Edits to a minibinder against a cyanobacterial SseB domain protein

The target is an SseB protein N-terminal domain-containing protein from Cyanobacteriota, possibly a single domain of it: MDLEAQLQALIDEAPQDGSMPEVVANAVVPVLRAIAEQLQQREYYILQTIDGRWMLTALRDPERPEREKQAIYAFATHQDAARFQGSADPQAMAAPVPVAHVLFQLFAMEAADSVVVLDAPGSLSDGIELPRRQLQALIEQQLEQDRGSQESAPSDWA

The starting design is a 66-residue minibinder: PPPPLEREIHVKVPLRRFDLNGKGLSKLEERWEAVRQAPAPKEEDEDEELSRRERFYKKLFKLYKR

This is the structural model for those sequences.
Amino acid sequence: MDLEAQLQALIDEAPQDGSMPEVVANAVVPVLRAIAEQLQQREYYILQTIDGRWMLTALRDPERPEREKQAIYAFATHQDAARFQGSADPQAMAAPVPVAHVLFQLFAMEAADSVVVLDAPGSLSDGIELPRRQLQALIEQQLEQDRGSQESAPSDWA
Amino acid sequence: PPPPLEREIHVKVPLRRFDLNGKGLSKLEERWEAVRQAPAPKEEDEDEELSRRERFYKKLFKLYKR
């Protein structure tokens, strides 16, 4: 599925409350598009349990071992995900997830600190990282632009 | 085939220009080590996929209302 179709699906699935589809279209979609256009794949493989819970990878800085962060790993190929997981854990499987949905889930998944995207097939190093807080900040910035615009022009009232 | 509703899928996505200039993305430093994996904590006991979507839109709604 191409990127624009993925983004439109997020709008279509938003609550039909008169506001939220437009908020998604104006504040969320531009941020997700800008990020996804810098990435190489339209789908990434995510390690997931059979019941659909995403696997989080604890990353530790060996120079500062008290520092850990939880990352969603997003792989360019099924083979890369399988190599990262190894043969020891049959509880988790790699399944393809549209890039827009990966970013969408990062925004909502408070247990995750970031997503690490491995865009080079065959490599398990050189990941590109997006912190969840950065994604939130970018979306909040767009929301503030929209709120200012709507406050100056009330749409309808009795 | 059912008649088209008022949905215009490919024309409903606003094409606002958003210049990211690389903000938000960076190379993960090589020193980080993966030390374990675990499933994300359980969010709800009912339908986990629907619960995640509902939480996303609730979070977005809170930010919008502020």
């Amino acid at each position: 599925m191409d990127l624009e179709a993925q983004l439109q699906a997020l709008i279509d699935e938003a609550p039909q409350d008169g506001s939220m589809p437009e908020v998604v279209a104006n504040a969320v979609v531009p941020v997700l598009r800008a990020i996804a256009e810098q990435l190489q794949q339209r789908e990434y493989y995510i390690l997931q349990t059979i019941d659909g819970r995403w696997m989080l990878t604890a990353l530790r800085d060996p120079e500062r071992p008290e520092r850990e962060k939880q990352a969603i790993y997003a792989f360019a190929t099924h083979q890369d995900a399988a190599r990262f997981q190894g043969s020891a854990d049959p509880q988790a499987m790699a399944a393809p997830v549209p890039v827009a949905h990966v970013l969408f889930q990062l925004f909502a998944m408070e247990a995750a600190d970031s997503v690490v995207v491995l865009d080079a097939p065959g490599s398990l190093s050189d990941g590109i990282e997006l912190p969840r807080r950065q994604l939130q900040a970018l979306i909040e910035q767009q929301l503030e632009q929209d709120r200012g615009s709507q406050e100056s022009a009330p749409s309808d009232w009795a | 085939p059912p008649p088209p509703l008022e949905r215009e899928i490919h024309v409903k996505v606003p094409l606002r220009r958003f210049d990211l200039n690389g903000k938000g993305l960076s190379k993960l430093e090589e020193r980080w080590e993966a030390v374990r994996q675990a499933p994300a904590p359980k969010e709800e006991d009912e339908d986990e996929e629907l619960s995640r979507r509902e939480r996303f839109y609730k979070k977005l709604f809170k930010l919008y209302k502020r």

The site spans target strands around Ala58 and Ile128 and a largely nonpolar helical surface that includes Met20, Val23, Phe104 and Phe107. The binder's third strand pairs with the target's Leu56, Ala58 and Arg60, and its helix lies on the helical surface. All structures and outcomes here come from computation, with no affinity measured.

(1) The G22N, Y57V candidate is predicted to lose affinity for the target. No reliable pose emerges. The binder's loop residue Gly22 has no lasting contact, whereas its helix residue Tyr57 hydrogen-bonds to the backbone of target Leu10 and rests against Glu13, Ala14, Pro15, Val24 and Phe104. Valine lacks that reach and hydroxyl, a plausible cause, although asparagine could also strain the loop.

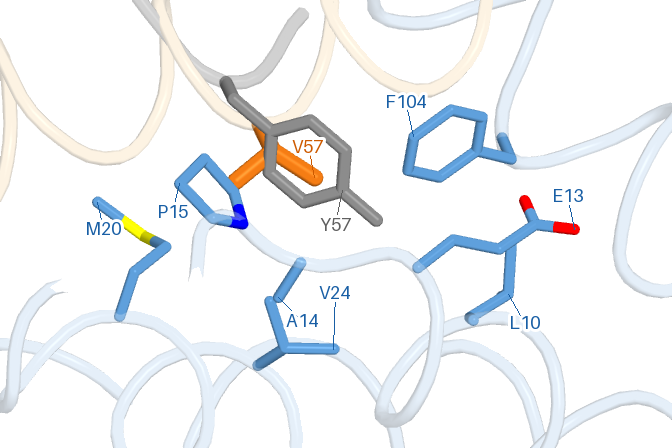
Y57V near target Leu10, Glu13 and Phe104, with the old side chain gray, the new one orange and target residues blue. Throughout, dashed lines are the polar contacts of just the one model drawn; the text goes by what most predictions agree on, which may be fewer bonds.

(2) The L25I candidate binds the target better in the model. On the binder's second strand, isoleucine keeps leucine's contact with target Ile128 but leaves Gln38. Binder Phe18 now meets Gln38, and binder Leu20 meets target Gln134. The β-branched side chain, well suited to strands, may help these neighbors settle. The edit enters the working design.

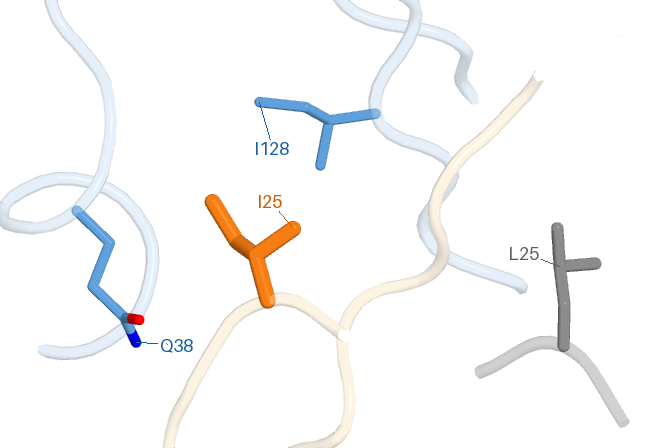
L25I near target Gln38 and Ile128, with the old binder laid onto the new pose.

(3) Given F18I and A34P, the candidate is expected to fall short of the working design. At first-strand position 18, isoleucine retains target Leu130 and the backbone bond to Glu129 but loses Ile35, Gln38 and Gln134. Binder Pro34 touches target Leu59 and Phe84 more than alanine does, yet proline may distort the paired third strand. Neither edit is isolated, and both are dropped.

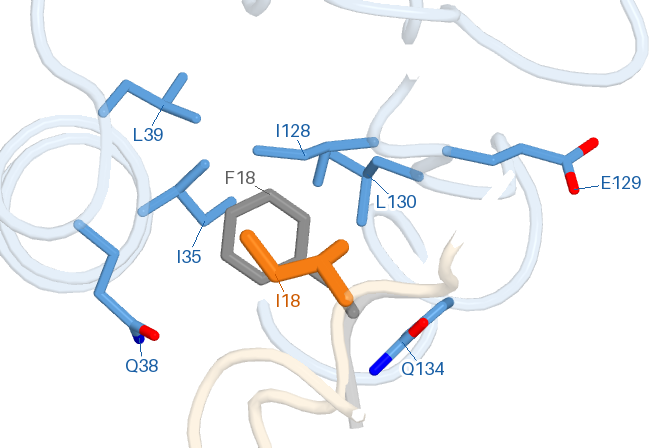
F18I near target Ile35, Gln38 and Leu130.

(4) Against the target, the P14T, Q37M form is predicted to perform better than the working design. Binder Pro14 merely rests on target Ser125, whereas Thr14 forms backbone hydrogen bonds with Ser125 and Gly127, plausibly because it has the amide hydrogen that proline lacks. On the third strand, Met37 trades glutamine's contact with target Thr57 for Gln85 and offers Phe84 a nonpolar partner. Either edit may contribute, and both are carried forward.

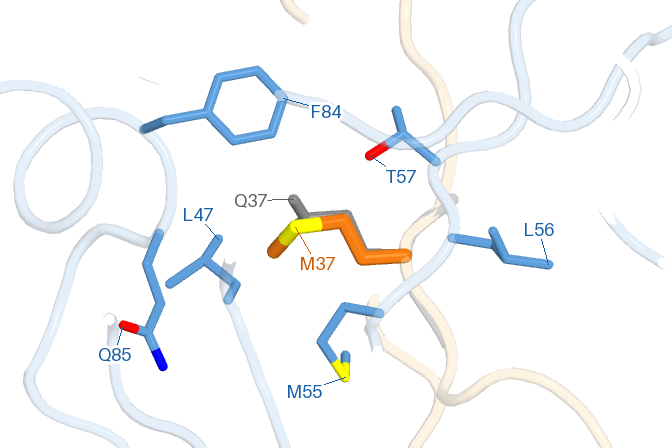
Q37M near target Thr57, Phe84 and Gln85.

(5) The R17A, F18I candidate is predicted to keep the affinity of the working design. Binder Ala17 gives up a salt bridge with target Glu129 and packing against Pro131, but removes a positive charge near Lys69. Binder Ile18 covers less than phenylalanine, holding target Ile128, Leu130 and the Glu129 backbone. This tolerance casts suspicion on A34P in candidate 3. Neither edit is kept.

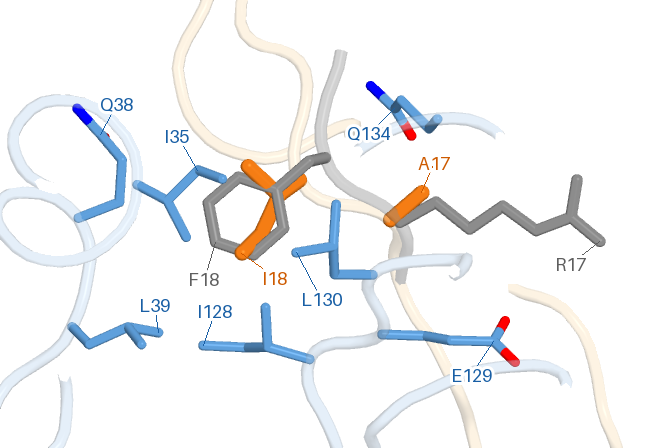
F18I and R17A, with target Ile128, Glu129 and Leu130.

(6) The V11I, T14R, R53P candidate binds about as well in the model. Binder Ile11 meets target Phe84 as valine does. Binder Arg14 preserves threonine's backbone bonds and adds a hydrogen bond to target Ser125 and a salt bridge with Asp126. In the helix, Pro53 loses arginine's contacts with target Glu13 and Phe104. Gains and losses may cancel, and the working design stands.

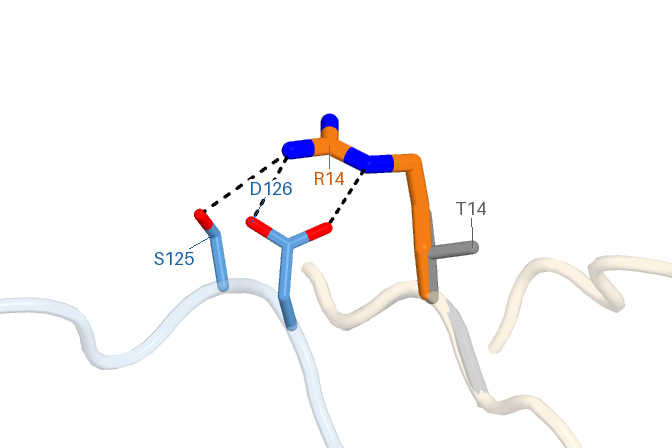
T14R near target Ser125 and Asp126.

(7) Given R7A, the candidate is expected to equal the working design. Arg7, in a binder loop, hydrogen-bonds to the backbone of target Gln85, while alanine touches Ala88 instead. The arginine appears dispensable, but the edit is not adopted.

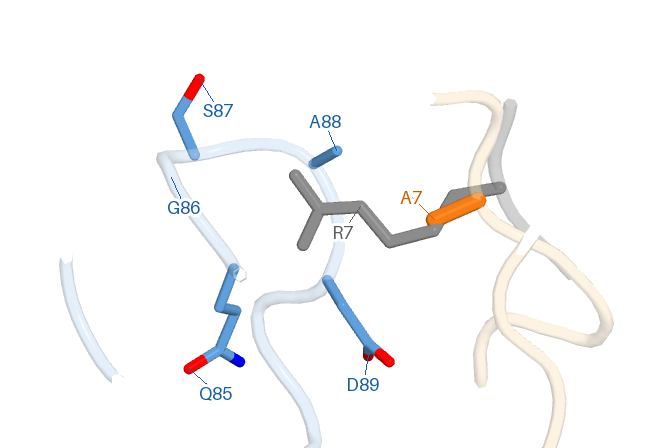
R7A near target Gln85 and Ala88.

(8) The K42P, E43D, L60A form is predicted to perform on a par with the working design. Binder loop position 42 only grazes the target with either residue, and Asp43 no longer approaches the like charge of target Glu110. In the helix, Ala60 loses leucine's packing against target Met20, Val23 and Val28, although binder Tyr57 now reaches Met20 and may partly compensate. Nothing is carried forward.

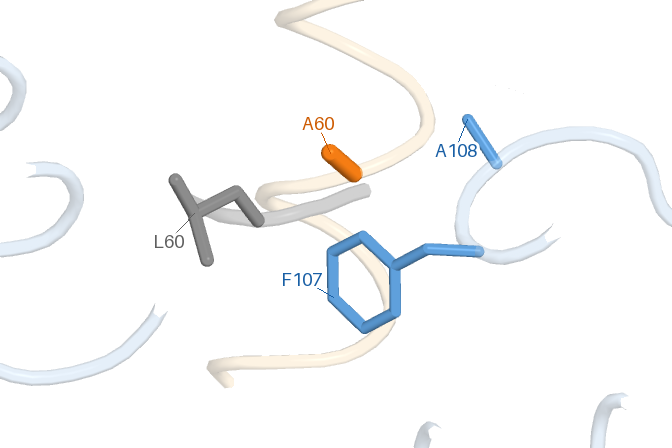
L60A near target Phe107 and Ala108, with the old binder laid onto the new pose.

(9) The Y64R candidate is predicted to hold affinity level. Near the end of the binder helix, arginine retains tyrosine's contact with target Val23 and its backbone bond to Arg147, exchanging Leu143 for a hydrogen bond to Ser19. Its long aliphatic stem may stand in for the ring. Tyr64 stays.

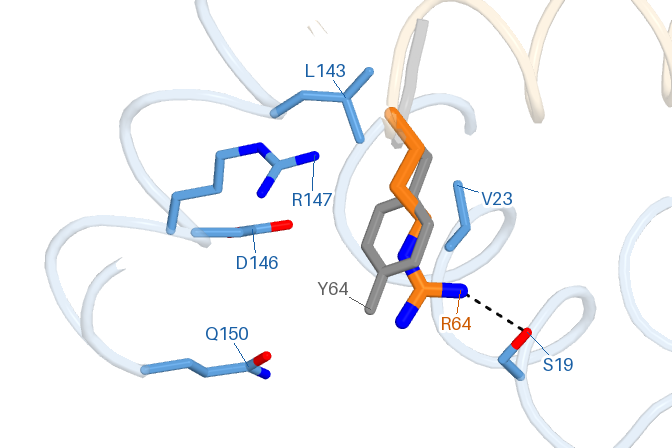
Y64R near target Ser19, Val23, Leu143 and Arg147.

(10) The V13I, F18L, M37I candidate binds about as well in the model. Binder Ile13 trades target Ser125 for Tyr73, and binder Ile37 moves from target Phe84 and Gln85 to Met55. Binder Leu18 keeps its backbone bonds but loses target Ile35, Leu39 and Leu130. These nonpolar exchanges seem tolerated together, and none is adopted.

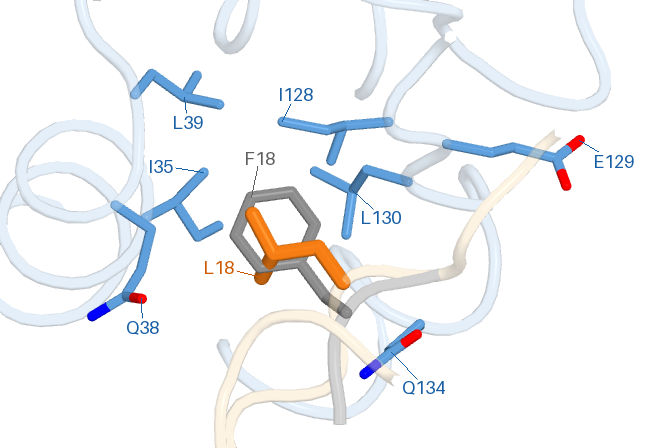
F18L near target Ile35, Leu39 and Leu130.

(11) Given V11I, K23Y and A34G, the candidate is expected to match the working design. Binder Ile11 adds target Tyr73 to its Phe84 contact. Binder positions 23 and 34, on the second and third strands, only brush the target before and after, which may explain the lack of effect. The working design is unchanged.

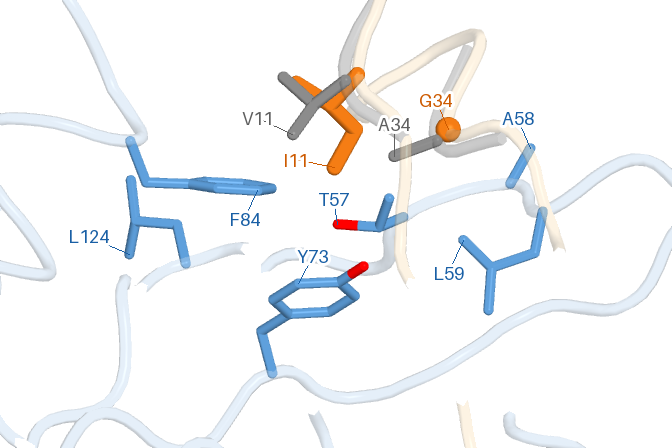
A34G and V11I, with target Thr57, Leu59, Tyr73 and Phe84.

(12) The F18L form is predicted to perform on a par with the working design. Leucine loses target Leu39 and Leu130 but keeps Ile35, Gln38, Ile128 and the backbone bonds to Glu129 and Gln134. This lone edit suggests that the patch does not require an aromatic ring. Phe18 nevertheless stays.

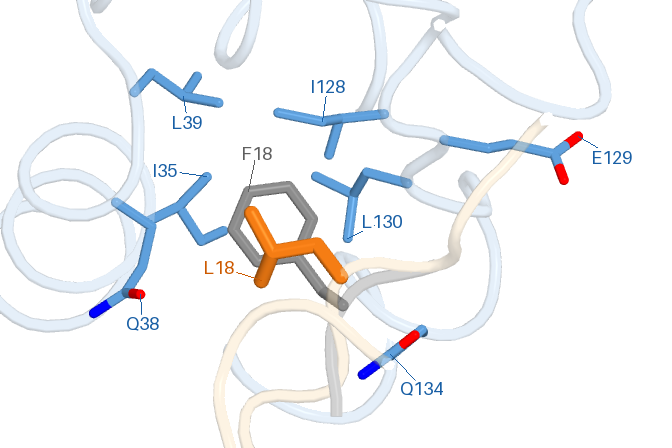
F18L near target Ile35, Gln38 and Ile128.

(13) The R16L, A38G, L60A candidate is predicted to lose affinity. Binder Leu16 keeps the backbone bonds to target Gly127 and Glu129, and binder Gly38 the bond to target Leu56. Binder Ala60 leaves target Met20, Val23 and Val28 for Phe107 and Ala108. Because candidate 8 tolerates L60A, the contacts do not settle the cause, though glycine may loosen the third strand. All three are dropped.

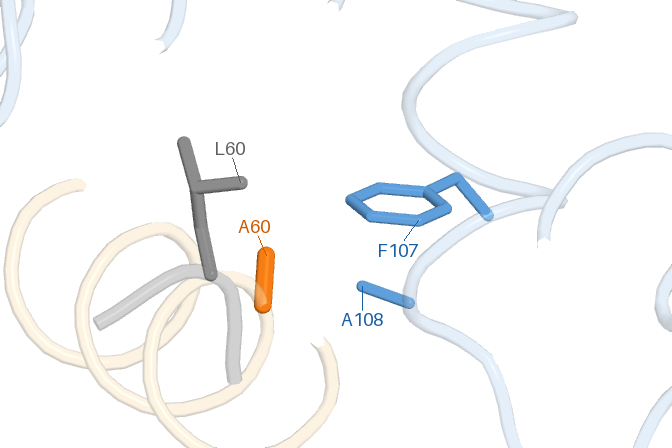
L60A beside target Phe107 and Ala108, with the old binder laid onto the new pose.

(14) The V11R, K42E candidate binds about as well in the model. Binder Arg11 keeps valine's packing against target Phe84 and adds hydrogen bonds to the backbone of Arg83 and Phe84. Binder Glu42 lies closer to target Arg53 than lysine does, without forming a salt bridge. These additions bring no evident benefit and are not kept.

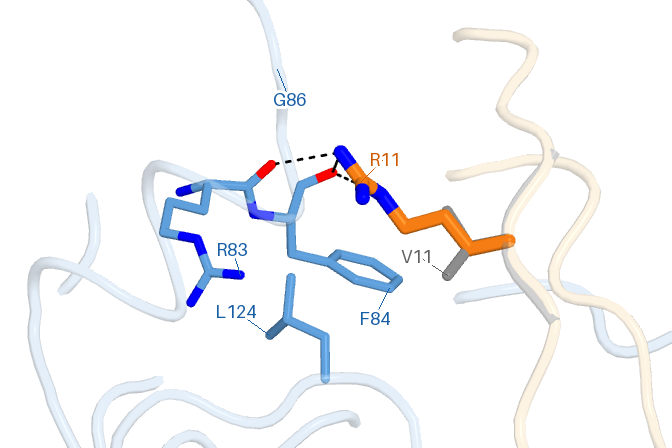
V11R near target Arg83 and Phe84.

(15) Given R7L, R17V and F56T, the candidate is expected to surpass the working design. Binder Leu7 loses the hydrogen bond to target Gln85. Binder Val17 retains target Pro131 while shedding both the Glu129 salt bridge and the like charge near Lys69. In the helix, Thr56 gives up target Val28 and Phe107, keeps Phe104, touches Ala108 and hydrogen-bonds to Gln105. A small polar residue may suit this spot, and valine favors strands, but no edit is isolated. All three are carried forward.

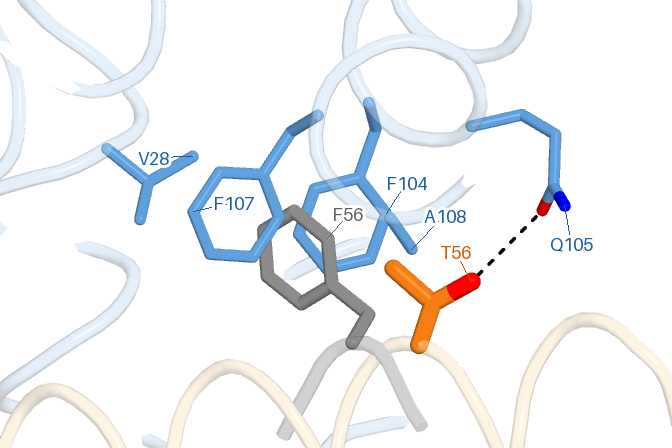
F56T near target Phe104, Gln105 and Ala108.

(16) The F18L, R52L form is predicted to perform on a par with the working design. Binder Leu18 retains only target Gln38 and the Glu129 backbone bond. In the helix, Leu52 loses arginine's hydrogen bond to the backbone of target Gly52 but still lies against Trp54 and Gln105, suggesting that the bond is dispensable. Neither edit is kept.

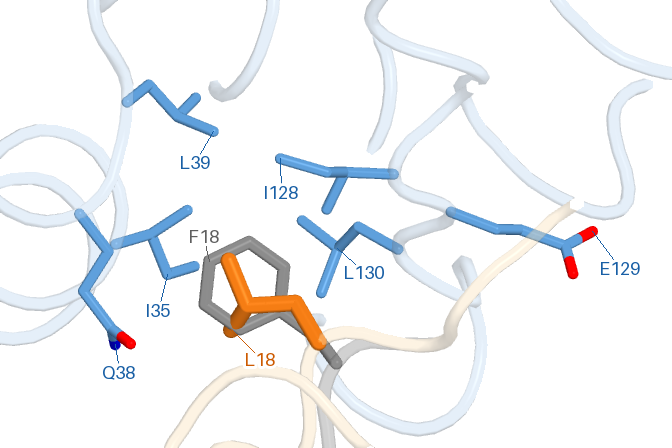
F18L near target Gln38 and Glu129.

Candidate 15 is the best overall, carrying R7L, P14T, V17 from R17V, L25I, Q37M and F56T. It has a confidently modelled interface and is predicted to bind far better than the start.

Final design: PPPPLELEIHVKVTLRVFDLNGKGISKLEERWEAVRMAPAPKEEDEDEELSRRERTYKKLFKLYKR

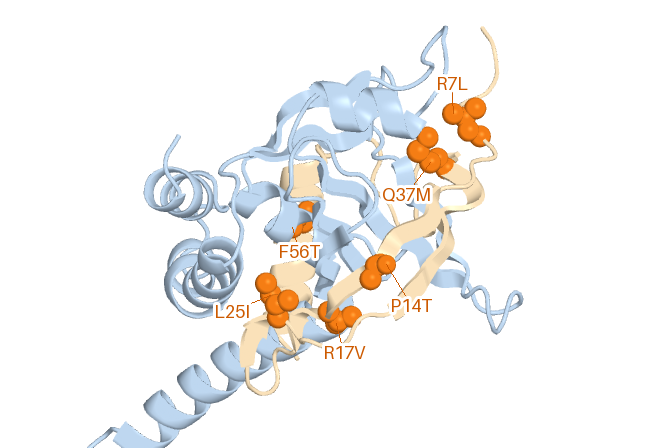
The final complex, with the target pale blue, the binder pale orange and side chains that differ from the start as orange spheres.

The predictions favor a binder that pairs backbones with two target strands: binder positions 14, 16 and 18 with target Ser125, Gly127 and Glu129, and positions 33 to 38 with target Leu56, Ala58 and Arg60. Position 14 appears to want a free backbone amide, which threonine and arginine both supply. Nonpolar side chains suit the flanks, with isoleucine at 25 against target Ile128, phenylalanine or leucine at 18, and methionine at 37 near target Phe84.

On the helix, the favored design keeps tyrosine at 57 beside target Leu10 and Phe104, threonine at 56 beside Gln105, and leucine at 60 against Met20 and Val23, although 60 can tolerate alanine. Extra polar contacts at 11, 14 and 64 bring no predicted gain in the candidates tried. The edits to treat with most caution are shrinking Tyr57 and placing proline at 34 or glycine at 38, though each is seen only alongside other edits.